# Mutating a nanobody against a type VII secretion system-associated protein

The target is a type VII secretion system-associated protein from Saccharopolyspora.

Target sequence: MNPMDPPGPSAEAGRWHLVTDPAWQAADEQDQPPVTAVVGGWYLDDDGVVGRFQPNPDYEPSSPGLPTDPVDAAMQRVADGGSGDDEVLERLRQVRLGIAISDEGKTIVAPAPDDVPAVLVTTAAAHRERVRVDRWLELTIGELAAGTTKAGVDVLLNPGAAVSMRIQADALKRFVVEKAPESNE

Starting nanobody, numbered sequentially along the chain: QVQLVESGGGLVQAGGSLKVSCAASGRTSSIYSMAWFRQAPGKEREFVSGITRLGLGYYADSVKGRFTISRDNTKNTVSLQMDSLKPEDTAVYYCAALRREGLGLRKEESYDYWGQGTQVTVSS

The two are predicted to dock like this:
């Protein structure tokens, strides 16, 4: 079971579906989590359509390194040997990403730990404190991929986090642009 | 099928740096993950670091923060930059390749192809 999964189609519409810290346990059915134990949530609208995950900026993890969002959780599972790259890619559709920009509004390119130039991207605002940049633009994975494809520049996800990754521009392009045709050829 | 060739080993002082590289040839499109394992004399071979096709690096706890793995899928190479080396890092370093997602990325039994190894020696 993956606690970062979006609510299923039978979940109650018109409501938030919250993800809570694993250390918090309701003592009875009516207990509500304190705001600091809420990792974030999904909103399921009245038509049953689930939006992107919204991280809770007030979340206080019960232990260091607990995931902040579905992408961070997937990256940690892959790093532990429990999942594969396809999960990370699919989770990228479930979040809004932050990209570091200069005071002039230009995308910042910086060396990744392996010295390859990359744009600096976060999967939740909690990761921005490790990047010494004050300005961020939010975007979807499709918007990010369009920009990185044009520029030929890689993406560094969650710079400075314990689990971080550099995604090659070609890999991101293949995921977003080249998924359609699913042929048997 | 796939051949792996390591390079870049050698002798270095404690606190120093060294980079080892692994070149893959043959049916490289089938490779999902590439990894480094190491074996010191009298010890079992142990996982050091690996990197998935997408570029997610993963590390043994003993090397986190000191070692950086990188992968160039165009050249089919993997490199391990080793900084702040300690005498305990002395070992033969083996490159390995794994074909399938969903297997244990840190387990040597999961890896299908192996190189011959390169010696890294860290003097005190």
């Amino acid at each position: 079971m993956n606690p970062m999964d979006p609510p299923g189609p039978s979940a109650e519409a018109g409501r938030w579906h919250l993800v809570t810290d694993p250390a918090w346990q309701a003592a009875d059915e009516q207990d509500q989590p304190p705001v600091t134990a809420v990792v974030g949530g999904w909103y399921l609208d009245d038509d049953g359509v689930v939006g992107r995950f919204q991280p809770n900026p007030d979340y206080e993890p019960s232990s260091p390194g607990l995931p902040t969002d579905p992408v961070d959780a997937a990256m940690q599972r892959v790093a532990d040997g429990g999942s594969g790259d396809d999960e990370v890619l699919e989770r990228l559709r479930q979040v809004r990403l932050g990209i570091a920009i200069s005071d002039e509004g230009k995308t910042i390119v910086a060396p990744a730990p392996d010295d390859v130039p990359a744009v600096l991207v976060t999967t939740a605002a909690a990761h921005r404190e490790r990047v010494r940049v004050d300005r961020w633009l939010e975007l979807t994975i499709g918007e990010l991929a369009a920009g990185t494809t044009k520029a030929g520049v890689d993406v560094l996800l969650n710079p400075g986090a314990a689990v971080s990754m550099r995604i090659q521009a070609d890999a991101l392009k293949r995921f977003v642009v080249e998924k359609a045709p699913e042929s048997n050829e | 099928q796939v051949q792996l060739v390591e390079s870049g080993g050698g002798l270095v002082q404690a606190g120093g740096s060294l980079k080892v590289s692994c070149a893959a040839s043959g049916r490289t499109s089938s490779i999902y993950s590439m990894a480094w394992f190491r074996q010191a004399p009298g010890k079992e071979r142990e996982f050091v670091s690996g990197i998935t096709r997408l570029g997610l690096g993963y590390y043994a706890d003993s090397v986190k923060g000191r070692f950086t793995i990188s992968r160039d899928n165009t050249k089919n190479t993997v490199s391990l930059q080793m900084d702040s080396l300690k005498p305990e890092d002395t070992a033969v370093y083996y490159c390995a390749a794994l074909r399938r997602e969903g297997l244990g990325l840190r387990k040597e039994e999961s890896y299908d192809y192996w190189g011959q190894g390169t010696q890294v020696t860290v003097s005190s």

All structures here, and all gains, losses and neutral effects, are computational estimates rather than measurements.

## T52R

Against the starting design, our first incumbent, the predicted verdict on T52R is strongly detrimental. In the binder's CDR2, T52 hydrogen-bonds to the target's D85 and packs against it. Arginine would complement that charge, yet the mutant has no reliable pose, perhaps because the long side chain cannot fit where threonine does.

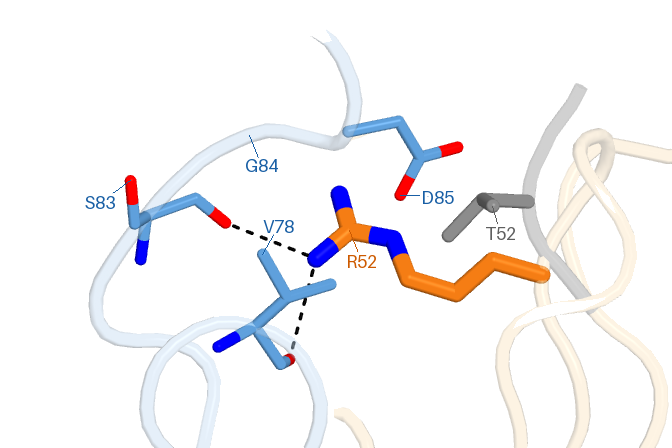
T52R beside target V78, S83, G84 and D85, with the old side chain gray, the new one orange and target residues blue. Throughout, dashed lines are the polar contacts of just the one model drawn; a bond that most other predictions lack is treated as absent in the text.

## Y58K

If Y58K is made, the binder is predicted to bind the target far worse. Y58, also in CDR2, rests on the target's helical A79. The lysine mutant cannot be placed with confidence; a charged group is probably a poor partner for alanine's methyl.

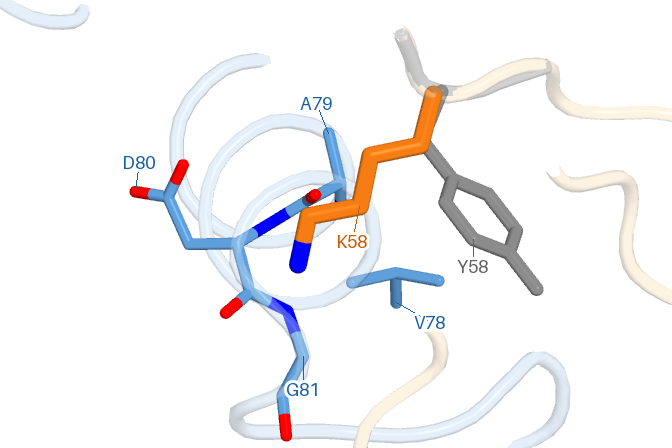
Y58K overlaid on the earlier pose, near target V78, A79, D80 and G81.

## E101Y

Predicted binding deteriorates sharply after E101Y. In CDR3, E101 lies against target G84, close to the like charges of D85 and D86. Removing that repulsion sounds helpful, but no dependable pose emerges. The aromatic ring may be too bulky here.

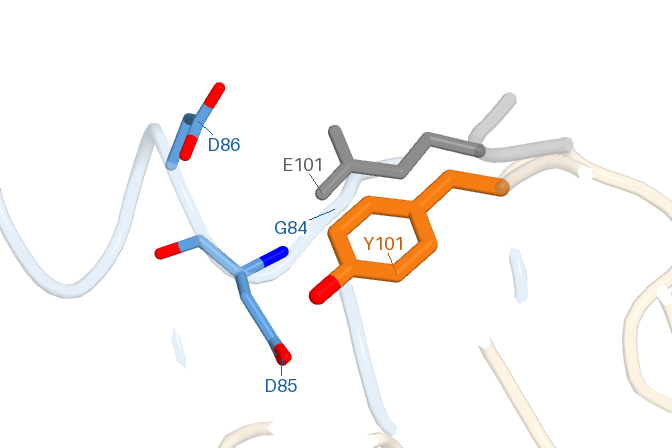
E101Y overlaid on the earlier pose, near target G84, D85 and D86.

## L56F

If we introduce L56F, we expect much looser binding. CDR2's L56 nestles among the target's M75, V78, A79 and M165. Phenylalanine is also hydrophobic, but it leaves the pose uncertain, suggesting that this patch selects for shape too.

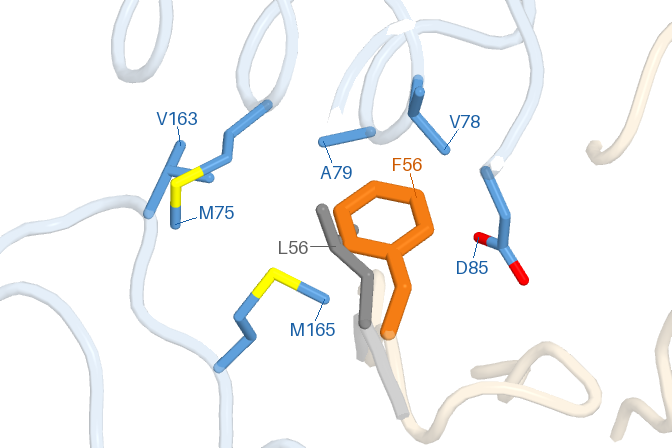
L56F overlaid on the earlier pose, with target M75, V78, A79, D85, V163 and M165.

## L105M

The computed verdict on L105M is strongly beneficial, making this mutant the incumbent. CDR3's L105 lies against target G81, whereas methionine only grazes V78 and S83. The binder's E101 also gains a hydrogen bond to the backbone of target D85. A flexible, unbranched side chain may help the loop settle, though these contacts hardly explain so large a gain.

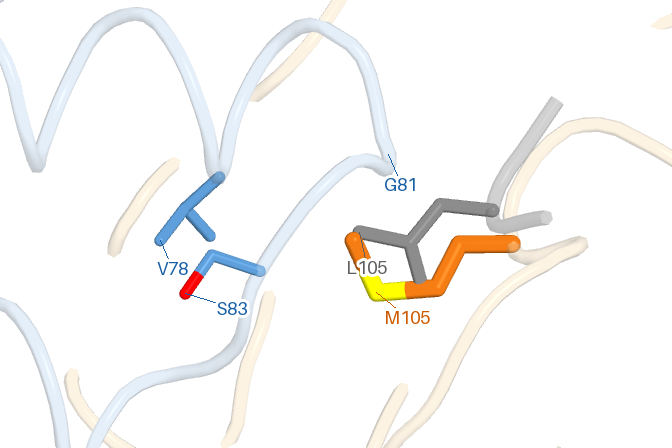
L105M with target V78, G81 and S83.

## L54V

With L54V, the binder is expected to bind far worse. The backbone of CDR2's L54 hydrogen-bonds to target D85, while its side chain touches D85, V88, L89, M165 and I167. Valine gives no trustworthy pose. Its branching next to the backbone may strain the loop.

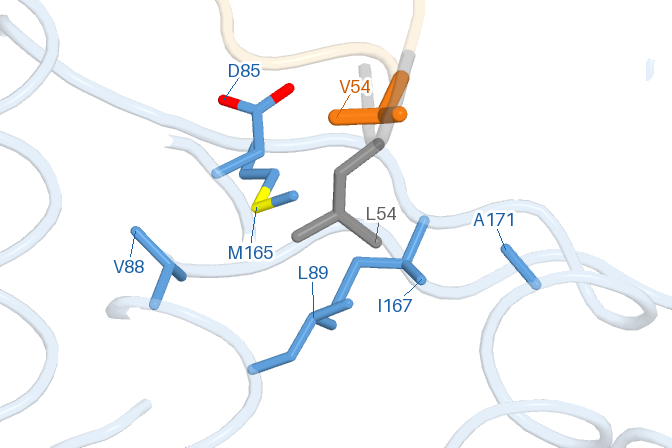
L54V with target D85, V88, L89, M165, I167 and A171.

## L56Y

Modelled binding falls steeply after L56Y. The binder's leucine sits in the hydrophobic patch around target M75, V78 and M165, and tyrosine, like phenylalanine, leaves the complex unresolved. A rigid ring seems a poor fit.

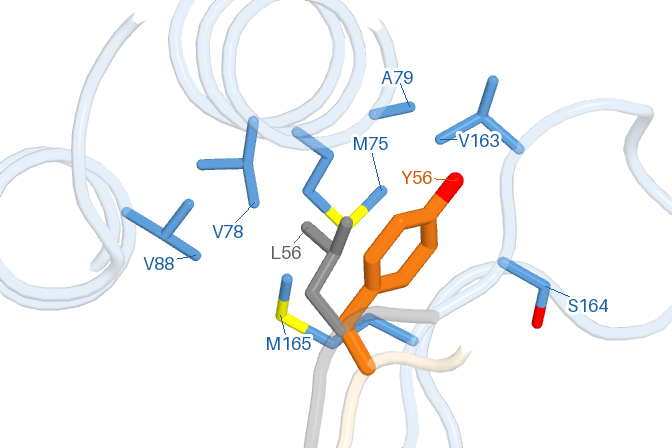
L56Y with target M75, V78, A79, V88, V163, S164 and M165.

## Y32S/G55Q

If we introduce Y32S/G55Q, the prediction is much looser binding. CDR1's Y32 packs against target D85 and hydrogen-bonds to its side chain and backbone, while CDR2's G55 brushes target M165 and R166. The mutant has no convincing pose. Serine may fall short of D85, or glutamine may crowd the target's strand; we cannot separate the two.

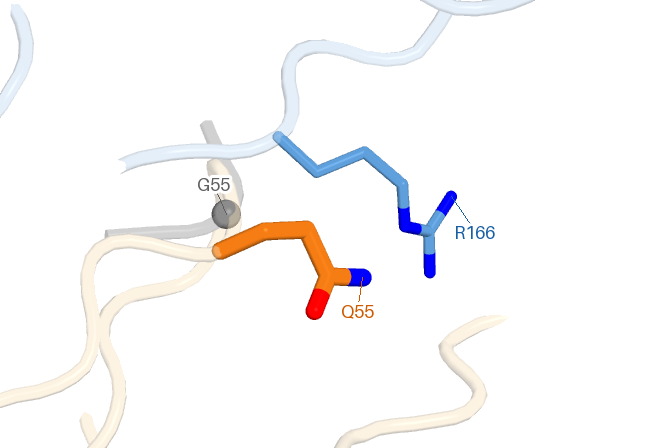
G55Q beside target R166.

## R106L

R106L receives a strongly detrimental predicted verdict. CDR3's R106 hydrogen-bonds to the backbone of target A79, next to the acidic D80. Leucine offers neither a side-chain donor nor a positive charge, which may be why no clear pose results.

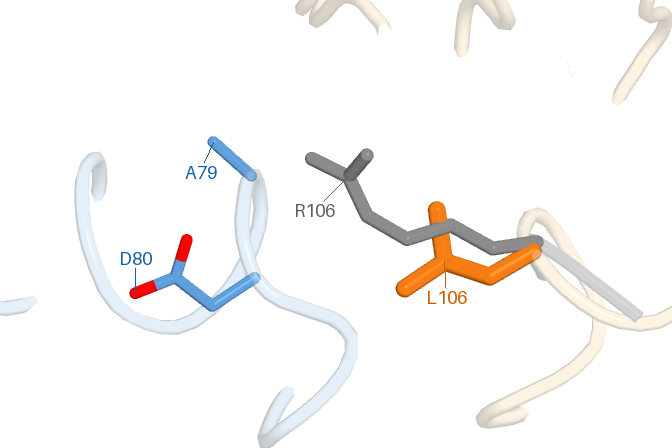
R106L overlaid on the earlier pose, near target A79 and D80.

## L54G/L103M

If L54G/L103M is made, the binder is predicted to bind better, and this mutant becomes the incumbent. G54 gives up leucine's packing but keeps the backbone hydrogen bond to target D85. In CDR3, L103's contact with target G82 gives way to a backbone hydrogen bond between M103 and target G81.

The pose shifts. The binder's G55 and G57 now pair backbone to backbone with target R166 and S164, and its L56 trades target A79 for V163. The binder's R71 loses its backbone bonds to target R166 and Q168. Glycine may free CDR2 to align with the target's strand, but neither mutation is tested alone.

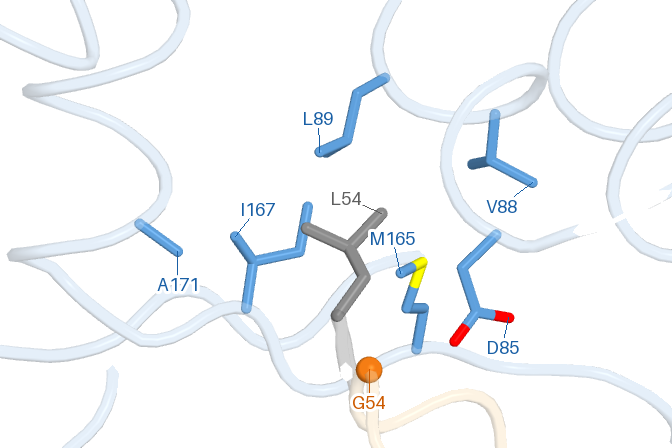
L54G with target D85, V88, L89, M165, I167 and A171.

## Y58V

Predicted binding improves greatly after Y58V, which joins the incumbent. The binder's tyrosine packs against target A79; valine keeps that contact and adds V163. Compact, nonpolar and comfortable in strands, valine plausibly fits between the target's helix and strand.

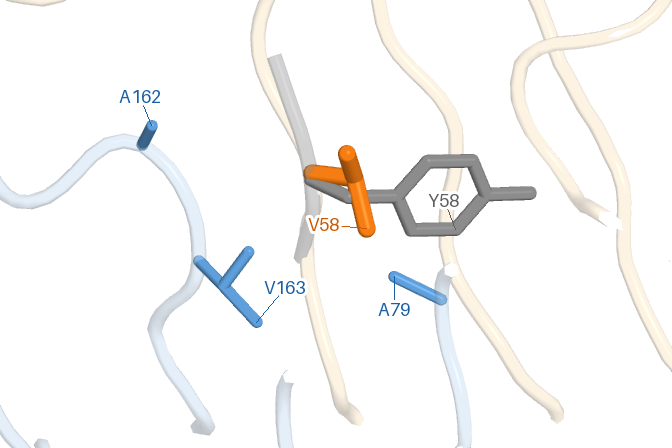
Y58V with target A79, A162 and V163.

## L56Y/M105L

If we introduce L56Y/M105L, we expect far looser binding. In the incumbent, L56 contacts target M75, V78, V163 and M165, while M105 now packs against target V78 and A79 and shares a backbone hydrogen bond with A79. The mutant adopts a different pose, in which neither new residue holds a lasting contact. Both substitutions have fared poorly in earlier comparisons, so both may contribute.

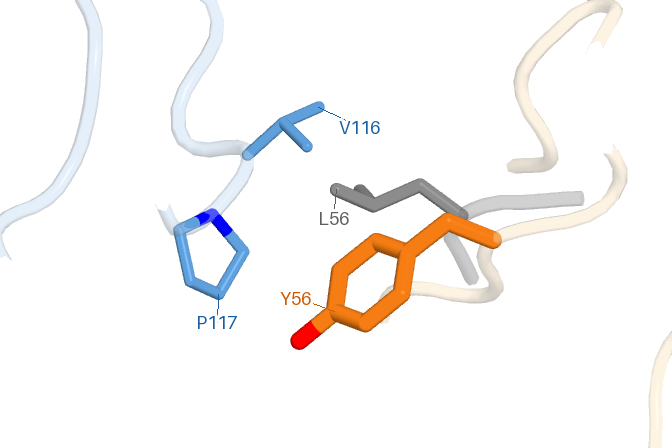
L56Y near target V116 and P117, with the old binder overlaid on the new pose.

## T52N

The modelled verdict on T52N is strongly detrimental. The binder's T52 still hydrogen-bonds to target D85. Asparagine could donate such a bond too, yet it yields no reliable pose. Together with T52R, this suggests that the site depends on threonine's short reach and hydroxyl geometry.

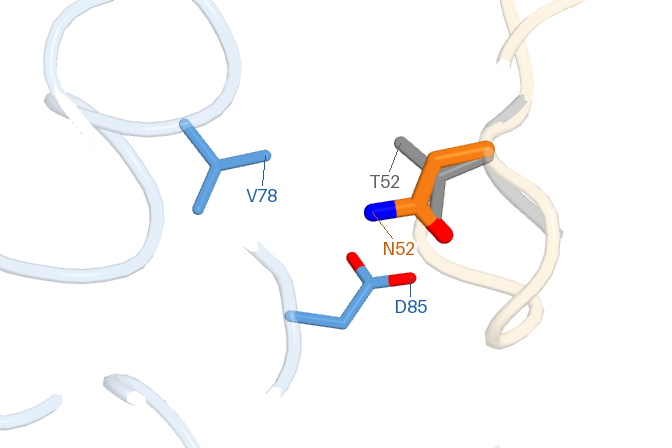
T52N overlaid on the earlier pose, near target V78 and D85.

## V58L

With V58L, the binder is predicted to bind worse. Leucine keeps target A79 but exchanges V163 for M165, and the pose shifts. The binder's G55 switches its backbone pairing from target R166 to Q168, and its L56 leaves target M75 and V78 for D85 and V88. The longer side chain apparently pushes CDR2 out of register.

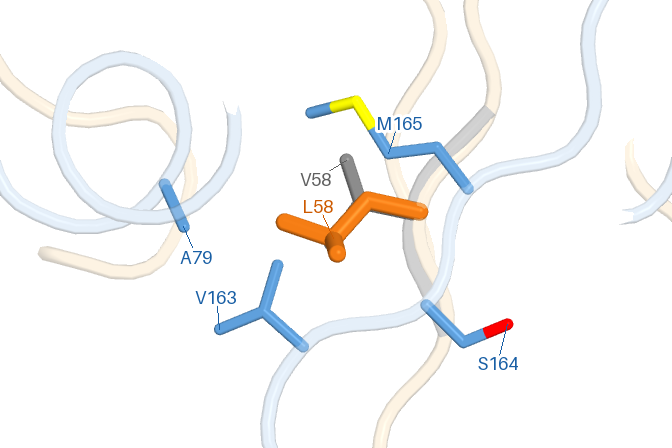
V58L with target A79, V163, S164 and M165, the old binder overlaid on the new pose.

## G55A/L56Y

Computed binding deteriorates markedly after G55A/L56Y. The binder's G55 pairs with the backbone of target R166, and its L56 fills the neighbouring hydrophobic patch. The mutant cannot be placed confidently. Tyrosine at 56 is already unfavorable alone, so we learn little about alanine at 55.

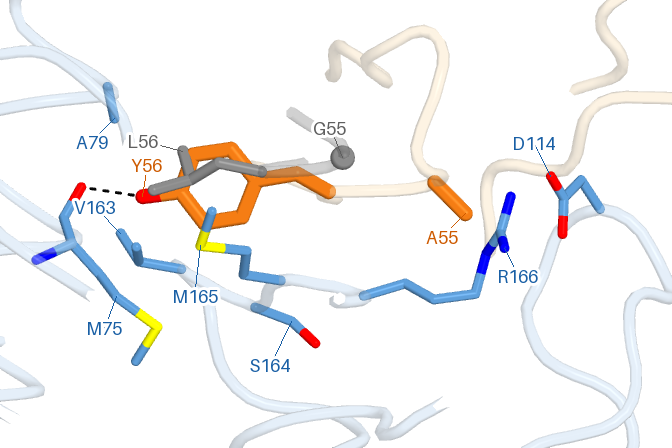
G55A/L56Y with target M75, A79, D114, V163, S164, M165 and R166.

## G104S

If we introduce G104S, we expect roughly steady binding, and the incumbent stays. CDR3's G104 skims target A79, D80 and G81, whereas serine packs against D80. There seems to be room for a small side chain, but the contact brings no clear benefit.

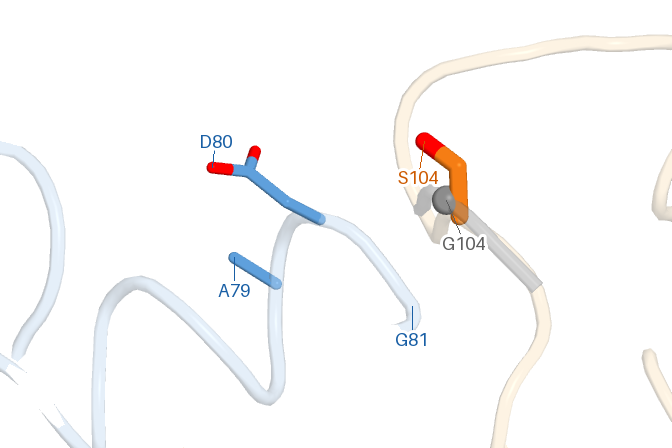
G104S with target A79, D80 and G81.

## E101T

The predicted verdict on E101T is inconsequential, so it is not kept. The binder's E101 by now only grazes target G84 and D85, and threonine makes no persistent contact. In this pose, the nearby like charge seems to matter little.

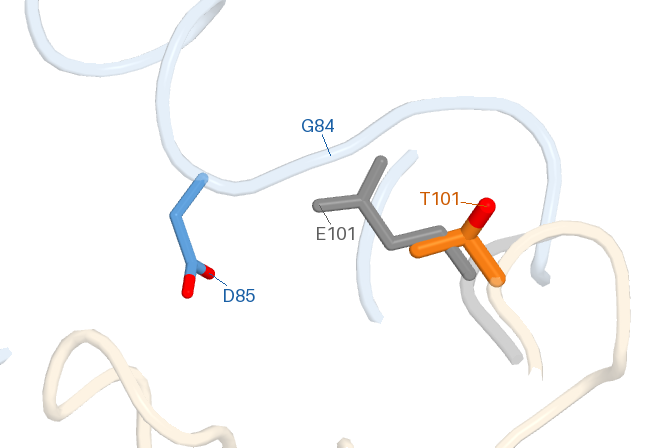
E101T near target G84 and D85.

## G54R/M105L

If G54R/M105L is made, the binder is expected to bind far worse. R54 keeps glycine's backbone bond to target D85, packs against D85 and L89, and forms a salt bridge with D86. L105 keeps methionine's contacts with target A79 but loses V78. That loss or reduced freedom in CDR2 could be responsible, but the contacts do not explain the size of the drop.

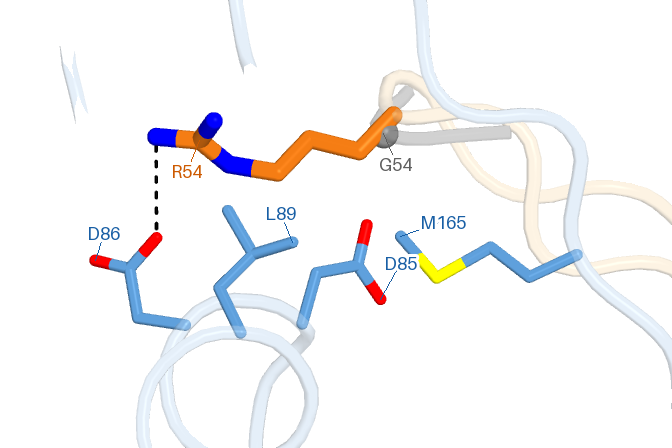
G54R with target D85, D86, L89 and M165.

## What this target wants from a binder

The best design carries L54G/Y58V/L103M/L105M. It has a confidently modelled interface and is predicted to bind far better than the starting nanobody.

Final sequence: QVQLVESGGGLVQAGGSLKVSCAASGRTSSIYSMAWFRQAPGKEREFVSGITRGGLGVYADSVKGRFTISRDNTKNTVSLQMDSLKPEDTAVYYCAALRREGMGMRKEESYDYWGQGTQVTVSS

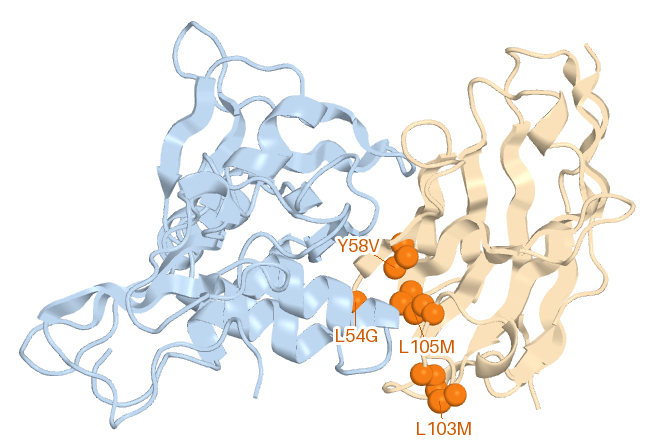
The whole final complex, with the target pale blue, the binder pale orange and side chains that differ from the start as orange spheres.

The predictions favor a CDR2 that lies along the target's strand, with the backbones of G55, G57 and Y59 pairing with target R166, S164 and A162. Its hydrophobic side chains should be modest in size: leucine at 56 for target M75, V78, V163 and M165, and valine at 58 for target A79 and V163.

They also favor hydrogen bonds to target D85 from the binder's Y32, T52 and the backbone of G54, although glycine's benefit is seen only together with M103. In CDR3, they favor methionine at 105 against target V78 and A79, and arginine at 106, which ends up in a salt bridge with target D80. Framework residues K64 and T68 add packing against target A162 and P113.

On the binder, the predictions argue against aromatic rings at 56, tyrosine at 101, valine at 54, lysine or larger hydrophobic residues at 58, leucine at 106, and arginine or asparagine at 52. Serine at 104 and threonine at 101 are tolerated without gain. Throughout, a close fit appears to count for more than added bulk or complementary charge.